# A Nanobody Against a Bacterial CRM Domain Protein

The target is a CRM domain-containing protein from Verrucomicrobiota; the sequence shown may be one domain of it.

Target sequence: MEPLTPSQKRALKSRAQRMEATLKLGRQGASEAFCCQLKEALSQHQLVKVRFVEFKDERKSMARHLADSVGCHLVTVVGHVAVFFQPAPLSDAQASGEESSELMA

Starting nanobody sequence: EVQLVESGGGLVQPGGSLRLSCAASGGPPDQLRMGWFRQAPGKEREFVAAINVITGKTAYADSVKGRFTISADNSKNTAYLQMNSLKPEDTAVYYCAKGASNRFTDWGQGTLVTVSS

Co-folded model of the target and the binder:
Amino acid sequence: MEPLTPSQKRALKSRAQRMEATLKLGRQGASEAFCCQLKEALSQHQLVKVRFVEFKDERKSMARHLADSVGCHLVTVVGHVAVFFQPAPLSDAQASGEESSELMA
Amino acid sequence: EVQLVESGGGLVQPGGSLRLSCAASGGPPDQLRMGWFRQAPGKEREFVAAINVITGKTAYADSVKGRFTISADNSKNTAYLQMNSLKPEDTAVYYCAKGASNRFTDWGQGTLVTVSS
Repeated sequence: MEPLTPSQKRALKSRAQRMEATLKLGRQGASEAFCCQLKEALSQHQLVKVRFVEFKDERKSMARHLADSVGCHLVTVVGHVAVFFQPAPLSDAQASGEESSELMA
Repeated sequence: EVQLVESGGGLVQPGGSLRLSCAASGGPPDQLRMGWFRQAPGKEREFVAAINVITGKTAYADSVKGRFTISADNSKNTAYLQMNSLKPEDTAVYYCAKGASNRFTDWGQGTLVTVSS
């Protein structure tokens, strides 16, 4: 997975400021179930904001762990939130307006 | 609410060039895909091109590869379609579209491109 360029990071951070959190990480932390939720959210939205309920002193390390476990980009960690990015696969270069769910399943 | 405004359509001779623009406003920030579709009279709407505005990765219909180029300017929230070597069969109403993943959910009103001698 190629690193994000500074320009790409700036664009993603700007967009993330207009987002509400998609997922909430509770006291149970970065469970396997949560990582699966994050993977699914990234497949649908590509850009996902996670709010931490806990882990004040550990948010940056937890966010890095999540990104590594899922295999996605960690865009930023600010306050109570972390932002993750994973672009949709391009093997389905057909960006159909017919909403072919087969191409994204 | 997403608003998509196309511009740049017109009449052009075969072999000519045209550049379409699609200015987007509003909408969910995770709508990272923009694209172009076209519809000729009596035909179904067909895919032309798409871009992920963050990664710059693109996709094209076979009928336009090598002739059309899609690009995006995130600072202007705008996508462009550079159409070169235009043919009469490229004549259609061109629609801009925007979406989050592999689906386009929001559409513009369209701009007419006519390629005629």

The structures and the changes in binding described here are a model's predictions; none of them was measured. Residues are numbered sequentially along each chain as shown.

## Step 1: I54N

The first change replaced the isoleucine at position 54, in the nanobody's CDR2, with asparagine. I54N is a far poorer predicted binder than the starting design, which therefore remained the parent. In the parent, the side chain of I54 rests against Q8 and L12 on a target helix and F85 on a neighboring strand, while its backbone hydrogen-bonds to Q8. The model gave no reliable placement for the variant, so its new contacts cannot be read. A likely reason for the loss is polarity: asparagine brings a polar amide to a place where isoleucine met the apolar L12 and F85.

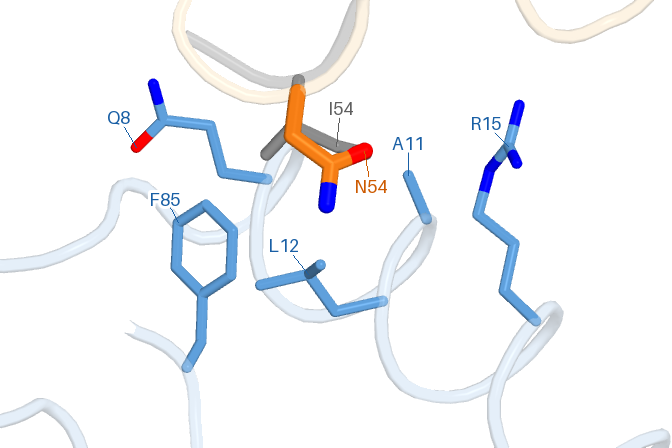
Close-up of I54N laid onto the earlier design's pose, with the old side chain in gray, the new one in orange and target residues Q8, A11, L12, R15 and F85 in blue. Only one of the repeated predictions is pictured each time, with dashes for its possible hydrogen bonds; the text goes by what most predictions agree on, which may be fewer bonds.

## Step 2: S101A

Next came S101A, in CDR3. The change is predicted to improve binding, and the alanine variant became the new parent. S101 had made only marginal contact with the target's S43, Q44 and Q46. A101 sits against Q44 and Q46, and its backbone forms a hydrogen bond with the backbone of Q44. The nanobody also shifted on the target, so not every difference is local. One plausible inference is that alanine, which has no hydroxyl group, is easier to bury in this close contact than serine.

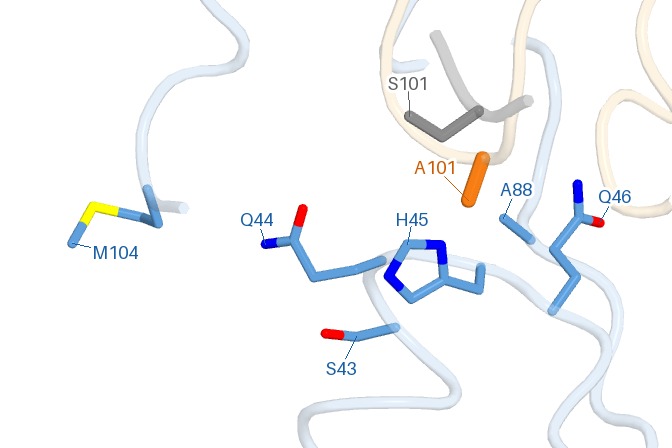
Close-up of S101A with target residues S43, Q44, H45, Q46, A88 and M104.

## Step 3: R33T

R33T replaced a long, charged CDR1 side chain with a short, neutral one. The variant scores above the parent in the predictions and was carried forward. R33 had lain against L90, in a loop of the target; T33 only grazes Q46, L90 and A93. The gains came from other nanobody residues as the pose shifted: A50 now met L90, F47 met E98, and the side chain of R45 hydrogen-bonded to the backbone of G97. The smaller threonine may have left room for this closer fit.

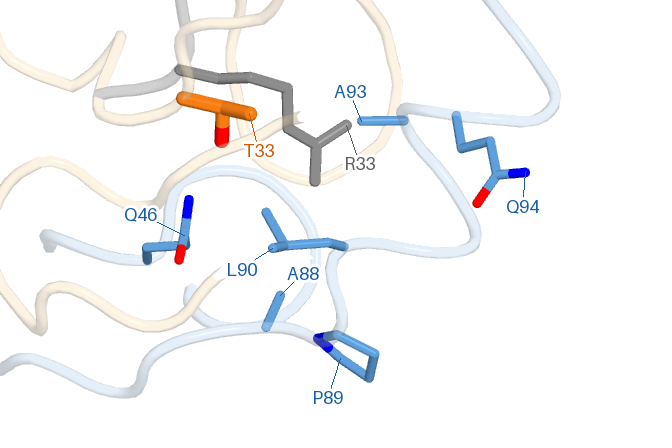
Close-up of R33T with target residues Q46, A88, P89, L90, A93 and Q94.

## Step 4: T55V

At position 55 in CDR2, threonine was changed to valine. T55V is predicted to bind about as well as the parent, which was kept. Both side chains lie against the target's F85 and P87, and no other contact changed. Threonine and valine are nearly the same size, which probably explains why the swap made so little difference.

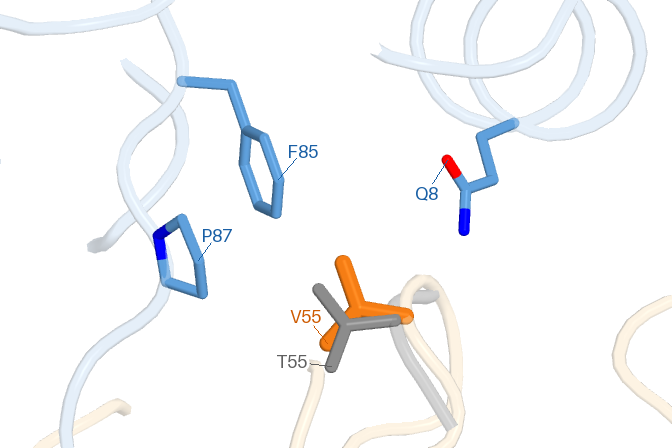
Close-up of T55V with target residues Q8, F85 and P87.

## Step 5: D30S/I54P/A101S

Three changes were made together: D30S in CDR1, I54P in CDR2 and A101S in CDR3. The combination is computed to be strongly unfavorable, and the parent stayed in place. In the parent, D30 hydrogen-bonds to H45, I54 holds its place among Q8, L12 and F85, and A101 touches Q44 and Q46. The variant had no trustworthy pose, so what replaced these contacts is unknown. Nor can the loss be divided among the three changes from this result alone.

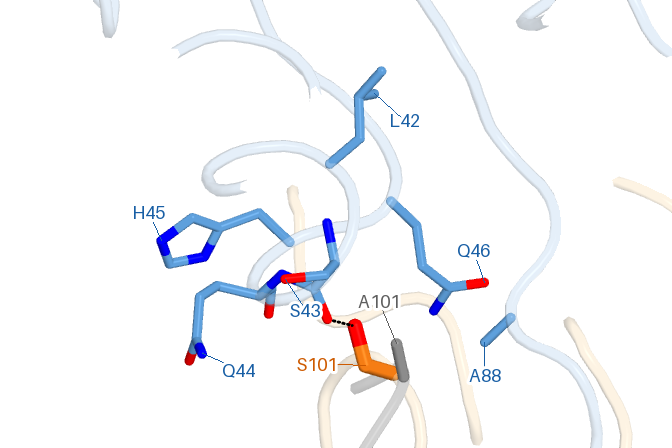
Close-up of A101S, one of the three changes, with target residues L42, S43, Q44, H45, Q46 and A88.

## Step 6: A100L

A100L enlarged an apolar side chain in CDR3. It is predicted to boost binding, and the leucine variant became the parent. The direct contacts say little about why. A100 skimmed Q44, Q46 and A93, and L100 touches the same residues just as lightly, with H45 added. Next to it, A101 regained the backbone-to-backbone hydrogen bond with Q44. The larger apolar surface of leucine may help, but the contacts at this position are too slight to settle the matter.

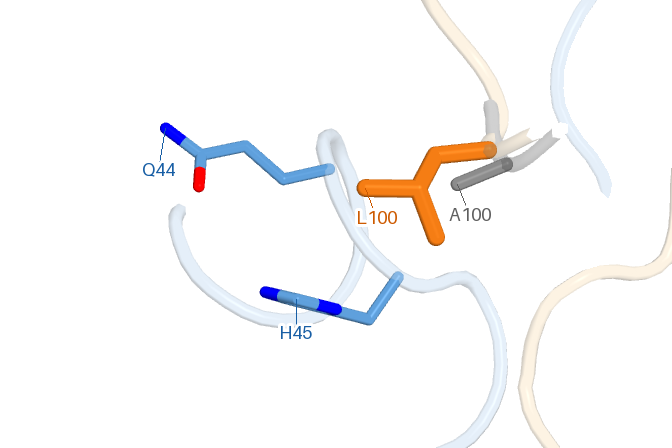
Close-up of A100L with target residues Q44 and H45.

## Step 7: A101S

This step tested A101S by itself, returning position 101 to the serine of the starting design. The variant is a poorer predicted binder, so A101 was retained. S101 still touches Q46, but it lost both its contact with Q44 and the backbone hydrogen bond there, pairing instead with the backbone of S91. Elsewhere, L32 gained contact with Q46, while A50 lost its contact with L90. As in step 2, the inference is that a polar hydroxyl suits this spot less well than a plain methyl group.

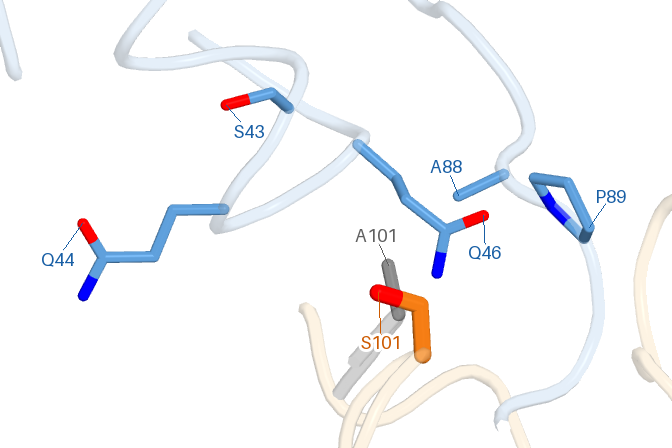
Close-up of A101S with target residues S43, Q44, Q46, A88 and P89.

## Step 8: N52D

N52D exchanged an amide for a carboxylate in CDR2. Made alone, it is predicted to impair binding, and the parent was unchanged. Locally the contacts look richer: D52 keeps the hydrogen bond to Q46, adds one from its side chain to the backbone of A88, and rests against A88. T33 and L32 also gained contacts with Q46. But the pose shifted, and F37 lost its contacts with G97 and E98, while R45 lost its hydrogen bond to the backbone of G97. Those losses may have outweighed the gains.

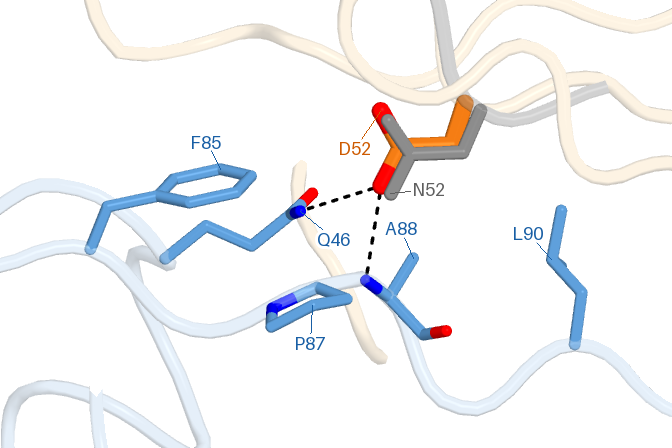
Close-up of N52D with target residues Q46, F85, P87, A88 and L90.

## Step 9: T33V/N52D/T55V

N52D was then combined with T33V in CDR1 and T55V in CDR2. The triple variant scores above the parent in the predictions and replaced it. V33 makes only slight contact with Q46 and A88. D52 makes the same hydrogen bonds to Q46 and the A88 backbone as in step 8, and V55 stays against F85 and P87. In the shifted pose, L32 reached Q46, A59 reached S91, and the backbone of Y60 hydrogen-bonded to D92; contacts of F37, R45 and F47 with G97 and E98 were lost. N52D alone had been unfavorable and T55V alone neutral, the latter in an earlier parent. T33V was never tested alone, so the gain may come from it or from the combination.

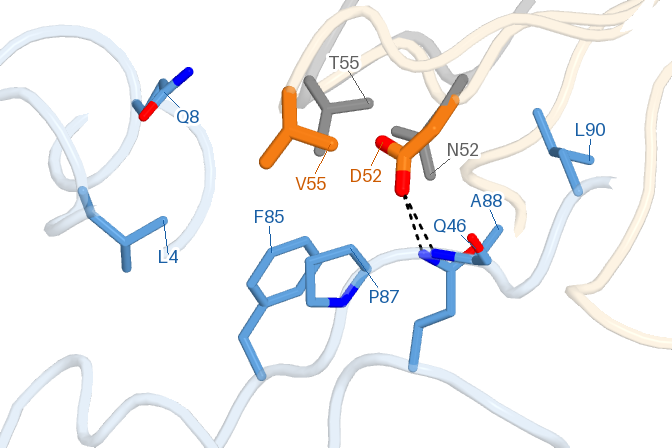
Close-up of N52D and T55V, two of the three changes, with target residues L4, Q8, Q46, F85, P87, A88 and L90.

## Step 10: L100E

L100E put a negatively charged side chain at position 100 in CDR3. It is predicted to diminish binding, and L100 was kept. Neither residue has a firm hold on the target: L100 lightly touches Q44, H45 and M104, and E100 lightly touches Q44, H45 and Q46. F104 gained a contact with L103. The likeliest reason for the loss is charge, since glutamate gives up leucine's apolar surface and forms no salt bridge in the model.

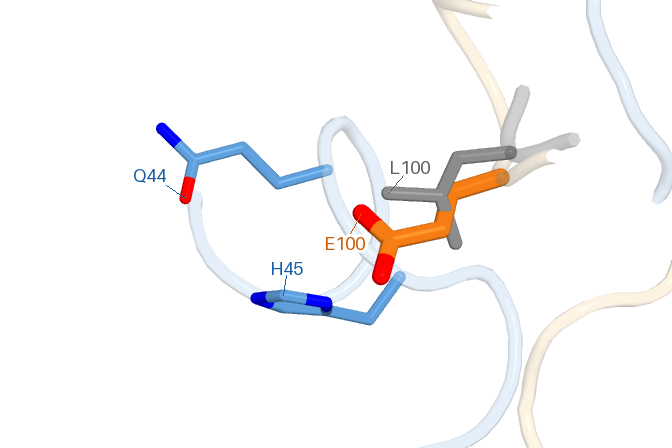
Close-up of L100E with target residues Q44 and H45.

## Step 11: L32Y

In CDR1, leucine 32 was changed to tyrosine. L32Y is computed to be highly unfavorable, and the parent held. L32 lies against R15, Q46 and F85. Y32 still meets R15 and Q46, but it trades F85 for L47. The neighboring P29 lost its backbone hydrogen bond to R15 and its contacts with R15 and R18, while I54 gained R15 and A101 gained A88. Tyrosine is probably too large for the space leucine fills, pushing this part of CDR1 out of place.

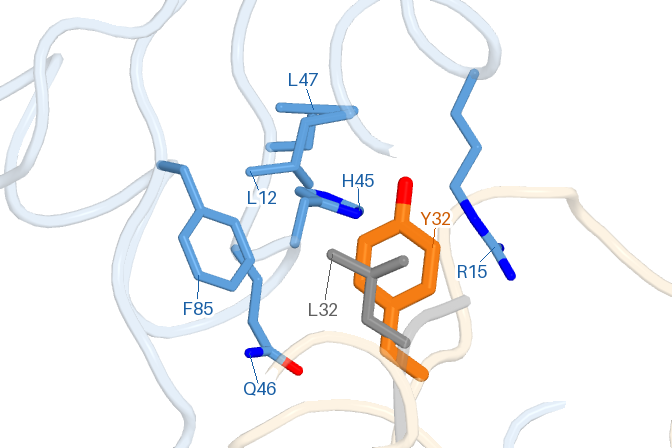
Close-up of L32Y with target residues L12, R15, H45, Q46, L47 and F85.

## Step 12: A50T/D52L/T58N

Three CDR2 changes were made at once: A50T, D52L and T58N. Together they give a far poorer predicted binder, and none was carried forward. T50 still touches L90, and N58 grazes it much as T58 did. L52 rests against P87 but has lost the hydrogen bonds to Q46 and the A88 backbone, which leucine's side chain cannot form. I54 also lost its backbone hydrogen bond to Q8 and its contact with F85, and V55 lost P87. The lost hydrogen bonds are a reasonable suspect, though the three changes were not separated.

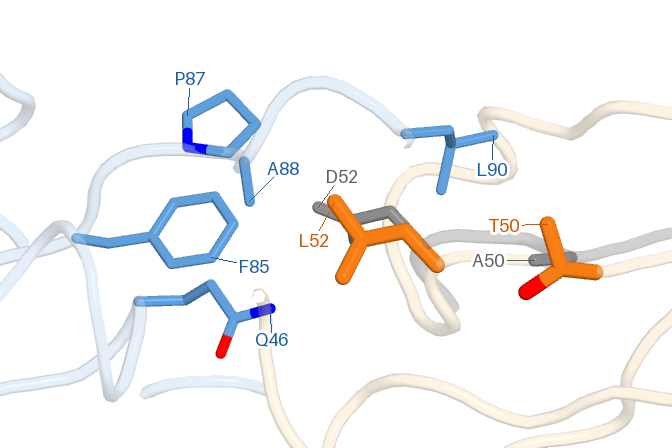
Close-up of D52L and A50T, two of the three changes, with target residues Q46, F85, P87, A88 and L90.

## Step 13: L100I

Position 100 was tested again with L100I, which swaps one branched apolar side chain for another. The prediction is essentially level with the parent, and leucine was kept. I100 sits more firmly against H45 than L100 did. Nearby, the backbones of Q31 and A101 gained hydrogen bonds to R15 and Q46, and N102 met P89. These extra contacts brought no predicted gain. The similar size and polarity of the two residues fit the even result.

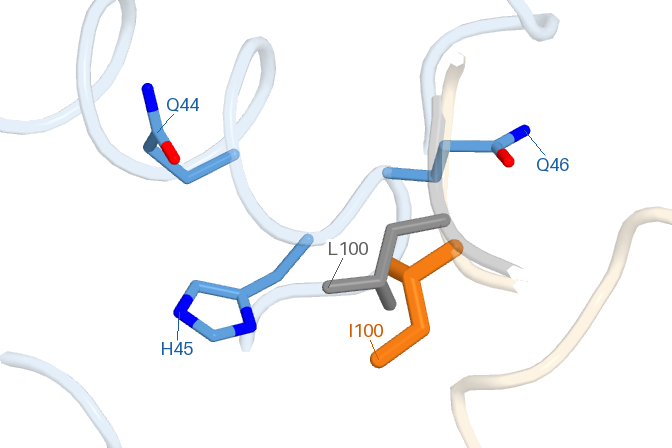
Close-up of L100I with target residues Q44, H45 and Q46.

## Step 14: L32Y/A59V/F104L

L32Y returned, this time with A59V in CDR2 and F104L in CDR3. The trio is predicted to impair binding severely, and the parent was unchanged. In the parent, A59 lies against L90 and S91, and F104 against M104. The variant could not be placed with confidence, so its contacts teach nothing. L32Y alone had already caused a large predicted loss, so the effects of A59V and F104L remain unknown.

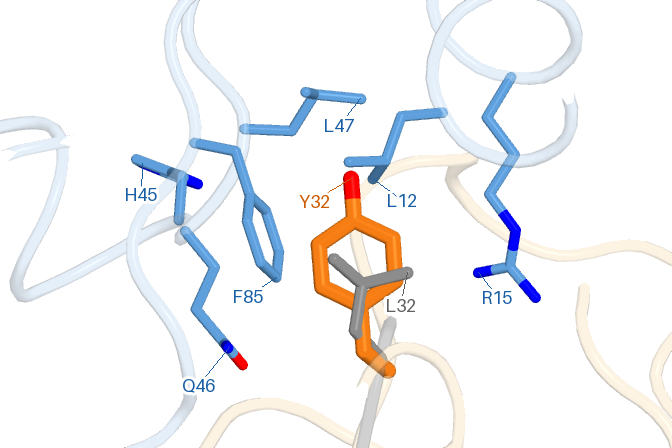
Close-up of L32Y, one of the three changes, with target residues L12, R15, H45, Q46, L47 and F85.

## Step 15: L32H

L32H placed a polar, aromatic ring at position 32. It is a poorer predicted binder than the parent, though the loss is smaller than with tyrosine, and L32 was retained. H32 keeps Q46 and F85 but lets go of R15. The pose shifted, costing D52 its hydrogen bonds to Q46 and the A88 backbone and A50 its contact with L90. New contacts from Q31 and I54 to R15, and from V33 to L90, did not make up the difference. Histidine's polarity probably suits this spot less well than leucine.

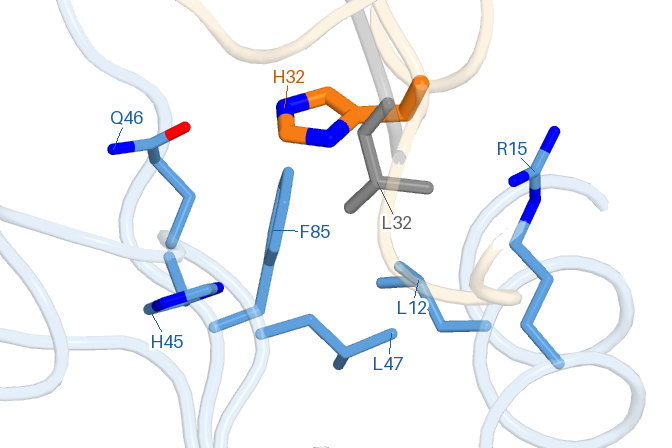
Close-up of L32H with target residues L12, R15, H45, Q46, L47 and F85.

## Step 16: L32W

Tryptophan was the next residue at position 32. L32W scores far below the parent in the predictions, and leucine stayed. W32 touches more of the target than L32 did, keeping R15, Q46 and F85 and adding L12 and L47. Yet the pose shifted, and D52 lost its hydrogen bonds to Q46 and the A88 backbone along with its contact with A88. L100 and the backbone of A101 each gained a contact with Q46. The bulk of tryptophan may win contacts at its own position by disturbing those nearby.

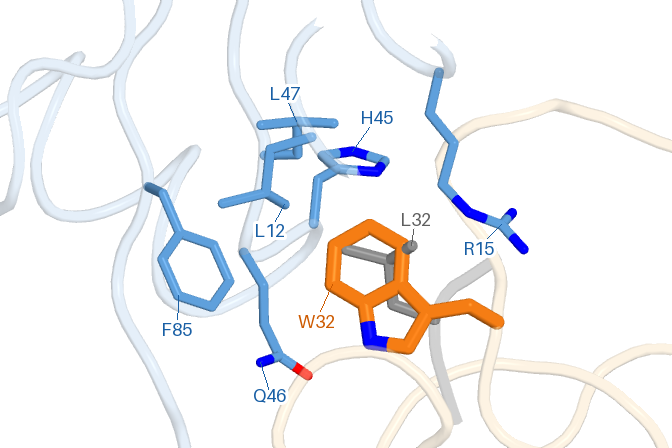
Close-up of L32W with target residues L12, R15, H45, Q46, L47 and F85.

## Step 17: I54Y

I54Y returned to the CDR2 position of step 1 with a large aromatic residue. The change is predicted to diminish binding greatly, and I54 was kept. I54 still lies against Q8, L12 and F85, with its backbone hydrogen-bonded to Q8. No dependable pose was obtained for Y54, so its contacts are unknown. Tyrosine is much larger than isoleucine and carries a hydroxyl, and either feature could make it a poor fit here.

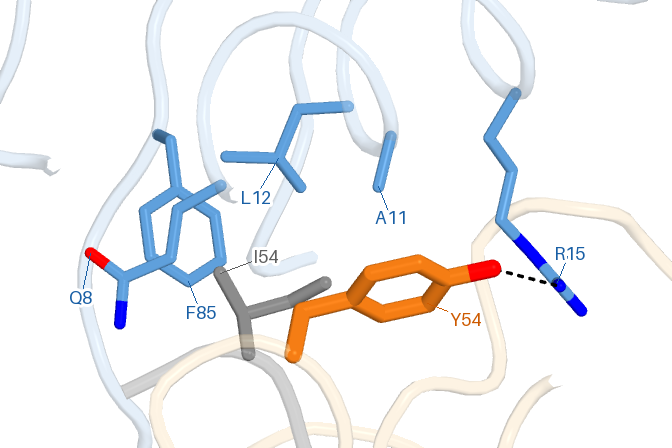
Close-up of I54Y with target residues Q8, A11, L12, R15 and F85.

## Step 18: T58S

In CDR2, T58S removed a single methyl group. Predicted binding was practically unchanged, and the parent kept its threonine. Both residues only skim L90. With so little contact to alter, a small difference in size would be expected to matter little.

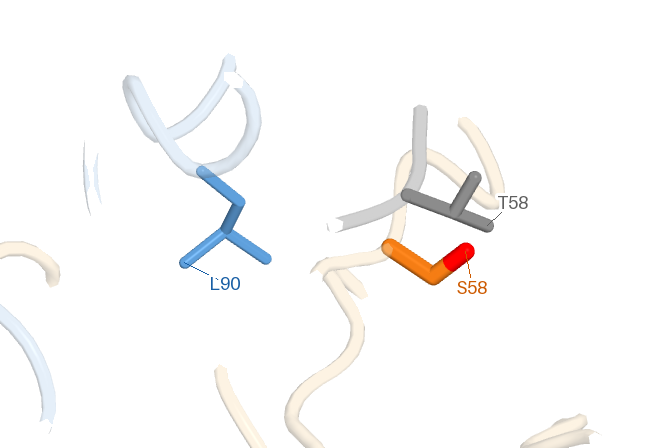
Close-up of T58S with target residue L90.

## Step 19: P29D

P29D introduced a negative charge in CDR1. It is computed to be unfavorable, and the proline was retained. D29 keeps everything P29 had, namely the backbone hydrogen bond to R15 and the contacts with R15, R18 and M19, and adds a salt bridge with R18. The contacts therefore do not explain the loss; on their own they would suggest the opposite.

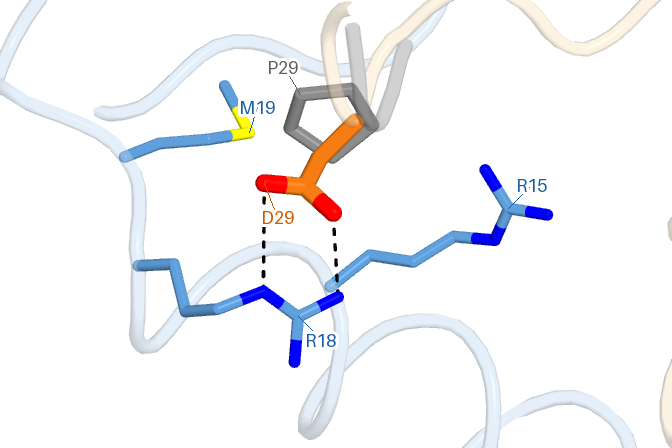
Close-up of P29D with target residues R15, R18 and M19.

## The resulting design

The best design is the parent set in step 9. It differs from the start by R33V, N52D, T55V, A100L and S101A, and is a far better predicted binder.

Final nanobody sequence: EVQLVESGGGLVQPGGSLRLSCAASGGPPDQLVMGWFRQAPGKEREFVAAIDVIVGKTAYADSVKGRFTISADNSKNTAYLQMNSLKPEDTAVYYCAKGLANRFTDWGQGTLVTVSS

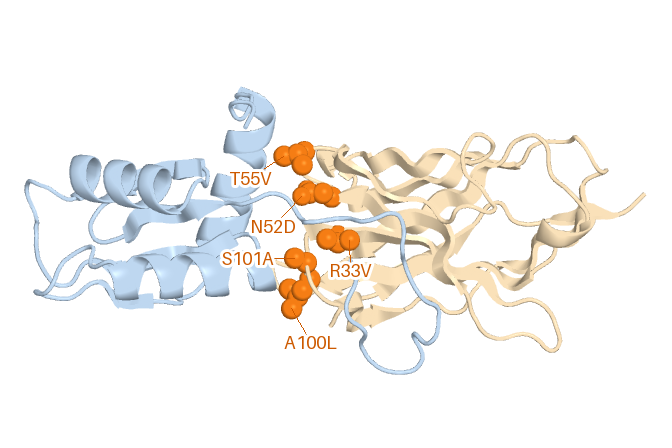
The whole final complex, with the target in pale blue, the nanobody in pale orange and the side chains that differ from the start as orange spheres.

## What this target wants from a binder

The predictions favor a compact apolar core. Position 54, facing Q8, L12 and F85, favors isoleucine: asparagine and tyrosine each brought a large predicted loss, and proline appeared only in a failed combination. Position 32, facing R15, Q46 and F85, favors leucine over histidine, tyrosine and tryptophan. The tryptophan result warns that more contacts at one position need not mean better predicted binding.

In CDR3, position 101 favors small, apolar alanine over serine beside Q44 and Q46. Position 100 favors leucine or isoleucine over alanine, and leucine over glutamate.

Around the core, the lessons are looser. Position 33 favors threonine over arginine; valine was tested only in company. Aspartate at 52 can hydrogen-bond to Q46 and the A88 backbone, but it helped only alongside T33V and T55V. Threonine and valine appear interchangeable at 55, as do threonine and serine at 58. Proline is favored over aspartate at 29, despite the salt bridge aspartate offers to R18.

What the predictions advise against is polar or oversized side chains at 32 and 54, a hydroxyl at 101 and a negative charge at 100. The separate effects of D30S, A50T, A59V and F104L remain open.